Nanobody variants against a DNA-binding protein

The target was a DNA-binding protein, or possibly one domain of it. Its site combined a helical stretch near the N-terminus with several strands and nearby loops, mixing nonpolar and charged side chains.

Target sequence: MSHPVDAAATASGPDKQYAEALAAGQFRIQLCHDCNRHVFYPRNICPHCGGDALTWTAPAGTGTVYSTSVVRRKPEAGGDYNVALIDLDEGVRMMSRVEGIAPKDVRIGMRVRARVAAAKRDAASEAKNQAEDPSEPALVVFDPVEG

Starting nanobody: QVQLVESGGGVVQPGRSLRLSCAASGFIFRYYSWGWYRQAPGKQRELVASIFFIGDATNYADSVKGRFTISRDNSKNTMYLQMNSLKPEDTAVYYCAKIEFGIEEDEIDYWGQGTQVTVSS

Here is the predicted structure of the unmutated complex.
Amino acid sequence: MSHPVDAAATASGPDKQYAEALAAGQFRIQLCHDCNRHVFYPRNICPHCGGDALTWTAPAGTGTVYSTSVVRRKPEAGGDYNVALIDLDEGVRMMSRVEGIAPKDVRIGMRVRARVAAAKRDAASEAKNQAEDPSEPALVVFDPVEG
Amino acid sequence: QVQLVESGGGVVQPGRSLRLSCAASGFIFRYYSWGWYRQAPGKQRELVASIFFIGDATNYADSVKGRFTISRDNSKNTMYLQMNSLKPEDTAVYYCAKIEFGIEEDEIDYWGQGTQVTVSS
């Protein structure tokens, strides 16, 4: 009975809601109305105060690189890429990548803005014209802020 | 509901290999980073290996680099730890966890029950 697809189908309500918003191109995080603090990752109970008055909100999407590294990758596999922890201005931290500059040029303290990157599928999946199991799901990524 | 189940532990001789598995349910697995922790008797729990949702980036404790490999299969909602060249020092209970950045390690909400690895002659 248990199958990876079945396990995903039984994902918690907040996880599913977050994933559905991303698939629709929308970056959402939670706000707790019991303590007025933002929450990421998706949860049923606020980790700050224990309250359950969580709602979805669209963050401003601006933030600061807290930490950054370069993951080395062969050119034929897509080349080097950035992995970063981003502190959103709303007070939550998330892992992502900074795009639009060379991975080695991403710096701690750099200002960035969120963007929803669409799901990617490999050539075989595209030939089947199905998005049920993309090779890379929709993700929040970050771009440097101009000026 | 939310559940993490570790398996694959056992008793092995030094130099042998084991492969641990962590099956996750109640999560959309591919959106999260995952880690293996271990706790030896009388020691604090330590992060051994992690795999990030971005680009399969991995990180390892110095004591296991070159011997352990973390991987995942998003279609099976399962994370693995391949442990080669096992040493008595690797004896511990191994736990998988969902990694959440910006919170303290003691605030991690979801741990598995653990699987025992014993390396002895």

All structures and binding outcomes were computed predictions, not measurements. Each design was made from the best binder so far, called the reference, and compared with it. Replacements were always in the binder.

The Asp109Gln replacement left predicted affinity about the same. In CDR3, a salt bridge to target Arg43 became a hydrogen bond. The pose shifted, with binder Glu107 gaining a backbone hydrogen bond to that arginine and binder Phe101 losing contact with target Arg93. The charge at 109 seemed dispensable, and the reference was kept.

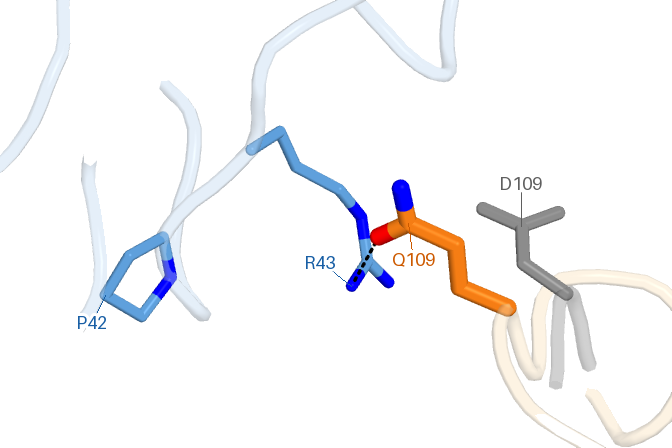
Asp109Gln beside target Pro42 and Arg43, with the old side chain gray, the new one orange and target residues blue. Dashes in these pictures mark polar contacts in a single prediction; the discussion ignores those that don't recur across predictions.

For Ile28Leu/Trp34Met, the prediction was greatly improved binding. In CDR1, Leu28 kept the packing and backbone hydrogen bond to target Asp15 but not the contact with target Ala11. Neither residue at 34 touched the target steadily, and CDR2 lost packing against target Val71, Tyr81 and Arg97. The contacts did not explain the gain, and neither replacement could be credited alone. This design became the reference.

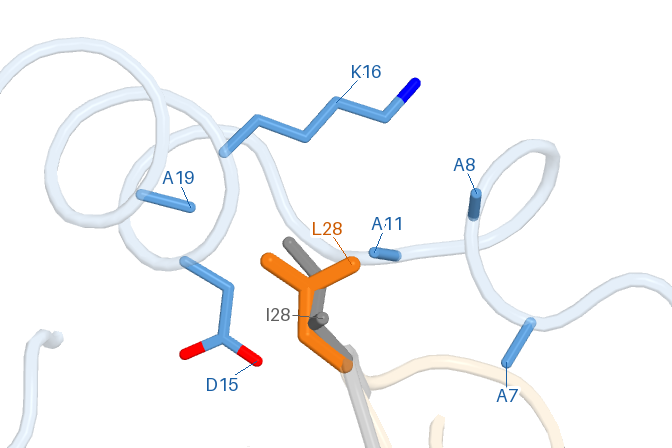
Ile28Leu near target Ala8, Ala11 and Asp15.

Under Tyr32Arg, modelled binding was far worse. The CDR1 tyrosine had hydrogen-bonded to target Asp15 and rested against both it and target Tyr41. With arginine, the binder could not be placed reliably. A positive charge near the aspartate was apparently no substitute for the ring and its hydroxyl, and Tyr32 stayed.

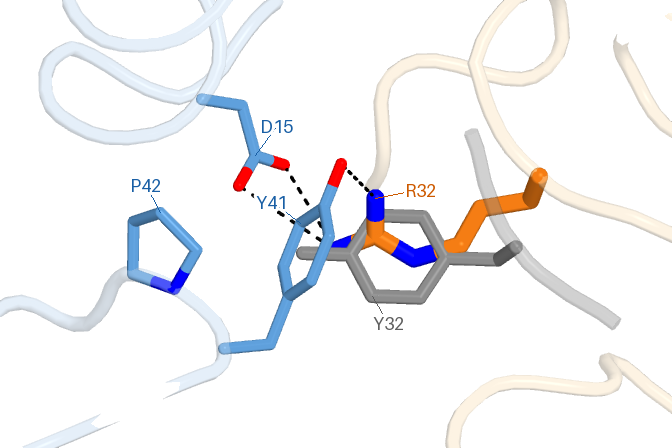
Tyr32Arg with target Asp15, Tyr41 and Pro42.

Carrying Arg30Ala/Gly102Asp, the predicted complex appeared less stable than the reference. Arg30 in CDR1 had formed a salt bridge with target Asp133, hydrogen-bonded to the backbone of target Pro134, and lain against target Pro134 and Pro137. Alanine only grazed the latter. In CDR3, Gly102's backbone hydrogen bond to target Arg93 gave way to a marginal contact. Either loss could have mattered, and the pair was dropped.

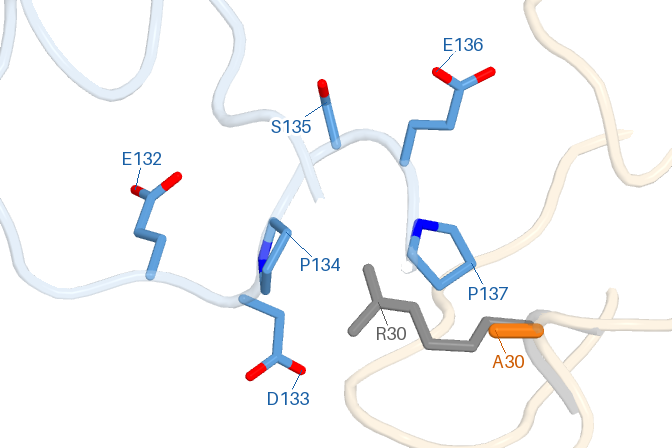
Arg30Ala along the target stretch from Glu132 to Pro137.

The Phe53Leu/Ile99Pro change sharply decreased predicted affinity. Phe53 in CDR2 had packed against target Met95, while Ile99 in CDR3 had no lasting target contact. No dependable pose emerged for the variant. Leucine may have covered the methionine poorly, or proline may have distorted the base of CDR3. Neither was retained.

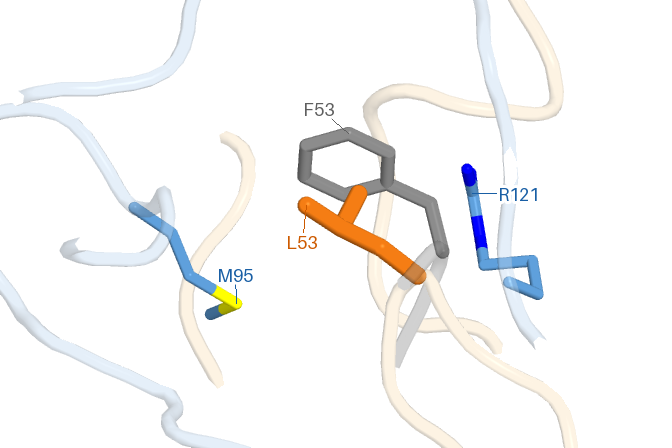
Phe53Leu with target Met95 and Arg121.

For Arg30Ile/Asp109Leu, binding was predicted to improve. Ile30 gave up the arginine's salt bridge and hydrogen bond but still packed against target Pro137, which alanine had scarcely reached. This suggested that nonpolar bulk mattered more there than charge. Position 109 had no steady contact in either the reference or the variant, though an indirect contribution remained possible. Both replacements entered the reference.

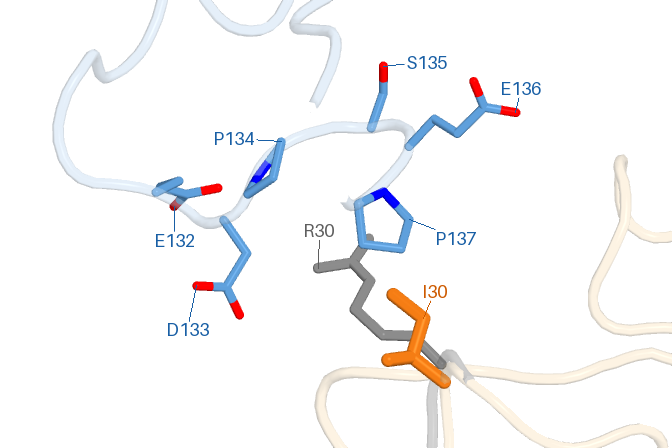
Arg30Ile near target Asp133, Pro134 and Pro137.

With Glu100Leu, computed binding was much worse. Leucine preserved this CDR3 position's packing against target Tyr41 but could not form the salt bridge to target Arg43. Backbone hydrogen bonds from binder Phe101 to target Tyr41 and from binder Gly102 to target Arg93 also disappeared, as did the contact of binder Ile54 with target Met95. The glutamate probably helped hold the loop in place, and it was kept.

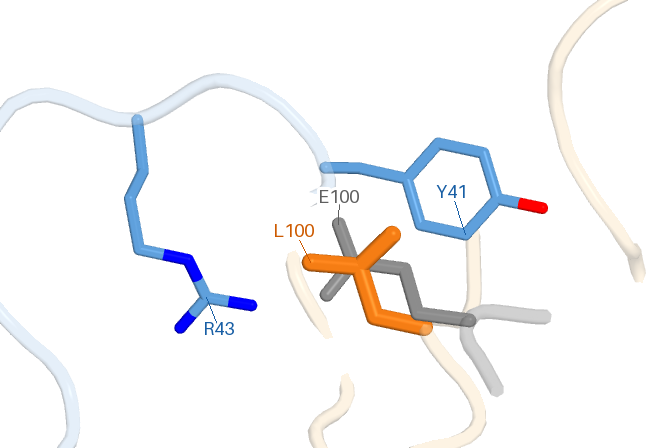
Glu100Leu beside target Tyr41 and Arg43.

Carrying Gly102Asp alone, the modelled complex appeared more stable, and this design became the reference. Aspartate made the same backbone hydrogen bond to target Arg93 as glycine. Its negative charge may have suited that arginine, although no new contact accounted for the gain. In hindsight, Ala30 was the likelier liability in Arg30Ala/Gly102Asp, though the surrounding sequence had since changed.

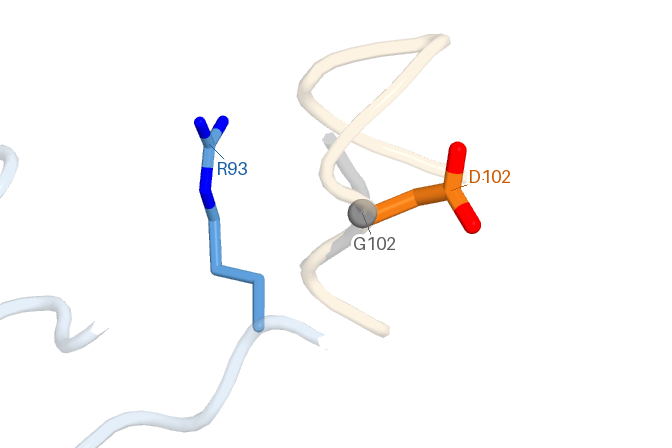
Gly102Asp next to target Arg93.

The Tyr31Trp/Ile54Tyr pair greatly lowered expected affinity. In CDR1, tryptophan retained packing against target Ala19, Leu22 and Pro137 but lost the tyrosine's hydrogen bond to the backbone of target Ala138. In CDR2, Tyr54 still met target Ser96 but exchanged target Val83 and Met95 for Leu139. Either larger side chain might have fitted poorly, and the reference stood.

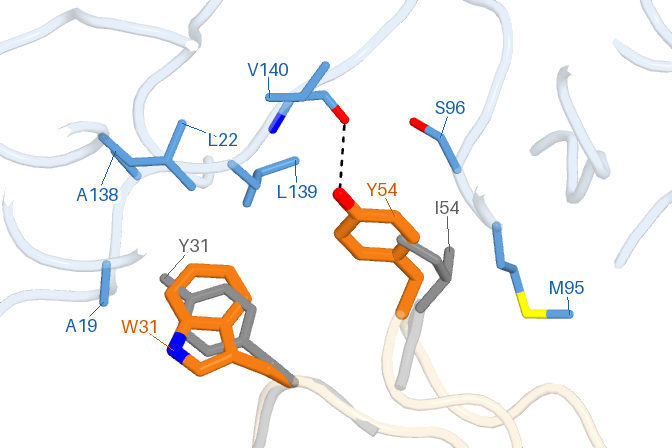
Tyr31Trp and Ile54Tyr among target Ala19, Leu22, Met95, Ser96, Ala138 and Leu139.

For Asp56Gly/Glu104Asp, predicted binding was essentially unchanged. In CDR2, glycine lost the salt bridge to target Arg73 and the hydrogen bonds to target Tyr81, while another backbone hydrogen bond to that tyrosine passed from binder Ala57 to Gly55. In CDR3, the shorter Asp104 preserved the salt bridge to target Arg37. CDR2 seemed able to adjust here, but the pair was not adopted.

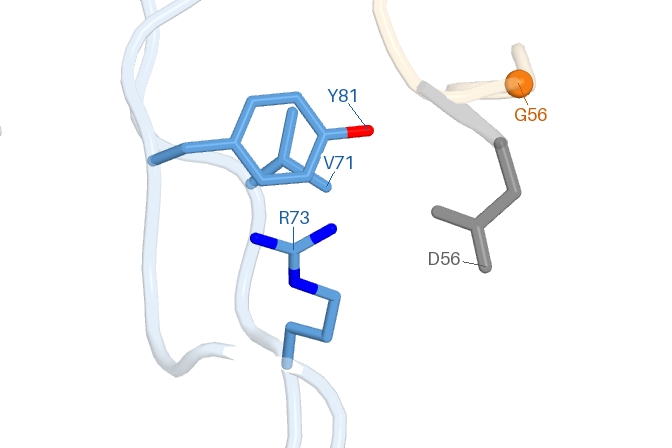
Asp56Gly with target Val71, Arg73 and Tyr81.

Under Phe101Ile/Ile103Asp, modelled binding was far poorer. In CDR3, Phe101 had packed against target Leu85, Arg93 and Met95 and made a backbone hydrogen bond to target Tyr41. Binder Ile103 had touched target Asp87, Gly91 and Arg93. The variant's pose was uncertain, so loss of the ring and repulsion from target Asp87 were only possible explanations. The design was set aside.

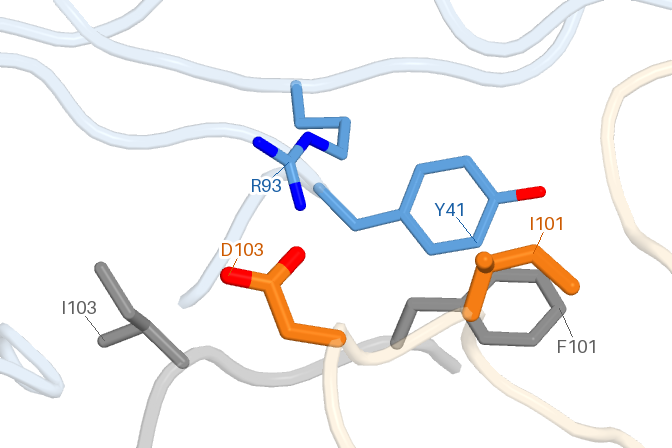
Phe101Ile and Ile103Asp near target Tyr41 and Arg93, with the old binder laid onto the new pose.

Carrying Tyr32Val/Phe101Gln, the computed complex looked much less stable. Val32 reached target Tyr41 but no longer Asp15. Gln101 kept target Leu85 and Arg93 but lost target Met95 and the backbone hydrogen bond to target Tyr41. Binder Asp56 lost its hydrogen bonds to target Tyr81 as binder Gly55 gained one, and binder Leu28 lost a contact with target Ala11 present in the reference. The smaller side chains probably filled the interface less well, and both aromatics stayed.

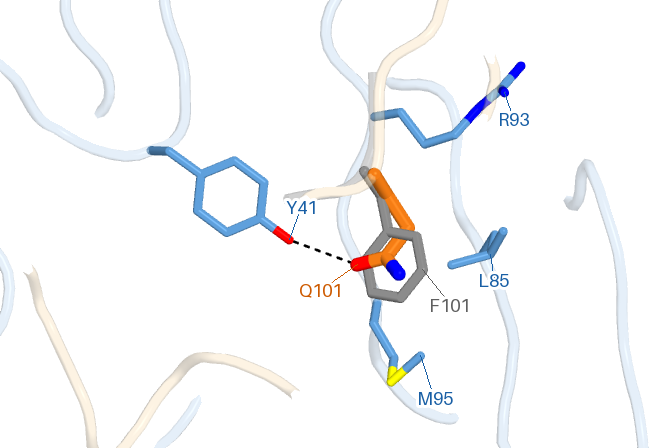
Phe101Gln among target Tyr41, Leu85, Arg93 and Met95.

The Ile103Pro replacement did not appreciably alter predicted affinity. Proline remained against target Arg93 and traded target Asp87 and Gly91 for Val92. This part of CDR3 apparently accepted another compact nonpolar residue, even one that restricts the backbone. The reference kept isoleucine.

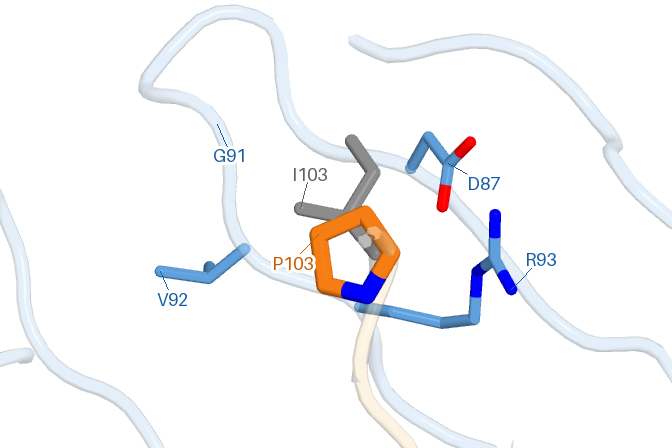
Ile103Pro with target Asp87, Gly91, Val92 and Arg93.

For Phe53Gly/Ile103Trp, the prediction was greatly weakened binding. Glycine removed the packing against target Met95, while tryptophan touched target Asp87 and Gly91 but lost Arg93. Both designs lacking Phe53 had fared very poorly, which suggested a role for its ring, although neither isolated it. The pair was discarded.

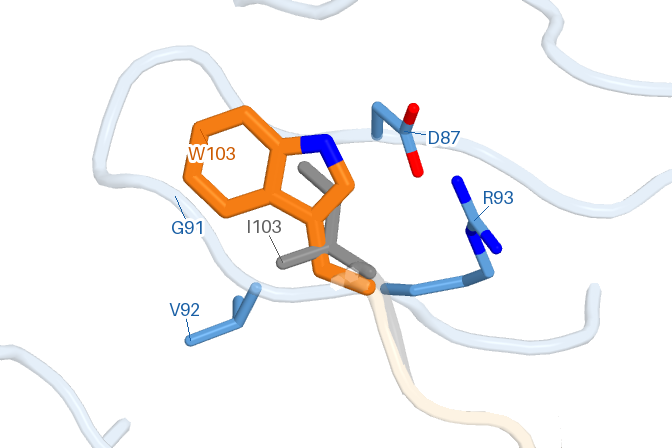
Ile103Trp with target Asp87, Gly91, Val92 and Arg93.

Under Tyr31Lys/Ile103Lys, binding was expected to be far worse. No trustworthy pose was obtained. Binder Tyr31 had occupied a nonpolar patch formed by target Ala19, Leu22 and Pro137, where burying a charge would probably be costly. Lysine at 103 might also have been repelled by target Arg93. The reference was unchanged.

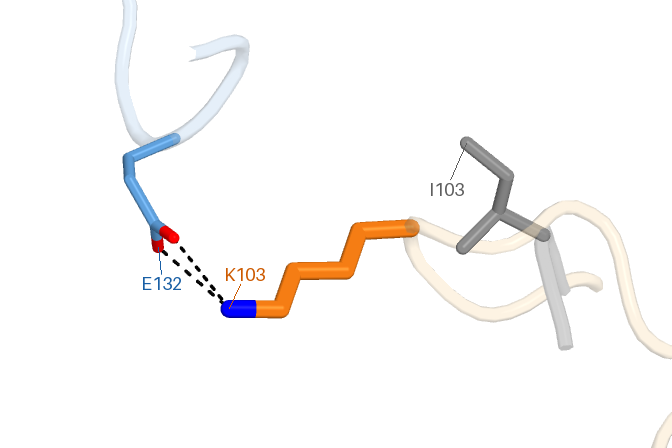
Ile103Lys and target Glu132, with the old binder laid onto the new pose.

The best design overall carried Ile28Leu/Arg30Ile/Trp34Met/Gly102Asp/Asp109Leu. It was predicted to bind far better than the starting nanobody, and its interface was modelled with confidence.

Final sequence: QVQLVESGGGVVQPGRSLRLSCAASGFLFIYYSMGWYRQAPGKQRELVASIFFIGDATNYADSVKGRFTISRDNSKNTMYLQMNSLKPEDTAVYYCAKIEFDIEEDEILYWGQGTQVTVSS

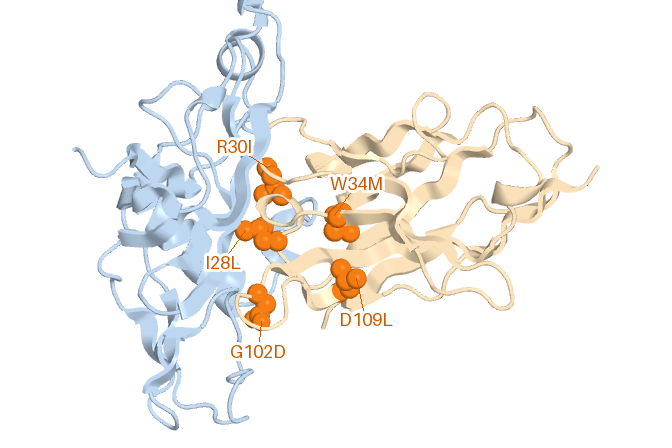
The whole final complex, with the target pale blue, the binder pale orange and side chains that differ from the start as orange spheres.

Taken together, the predictions favored a binder with an aromatic core and an acidic CDR3. The core comprised Tyr31 against target Ala19, Leu22 and Pro137, Tyr32 against target Asp15 and Tyr41, and Phe52, Phe53, Ile54 and Phe101 around target Met95. Single replacements supported Tyr32, Glu100 opposite target Arg43, and Asp102 beside target Arg93. Evidence for binder positions 31, 53, 54 and 101 came only from paired changes, and Phe52 was never varied.

Around that core, the predictions favored binder Leu28 with Met34, Ile30 with Leu109, and a compact nonpolar residue at 103. The salt bridges from positions 30, 56 and 109 appeared expendable. The changes to avoid were removing the acid at 100 and putting arginine at 32, along with combinations that stripped the core rings, enlarged 31 and 54, or placed charges at 31 and 103.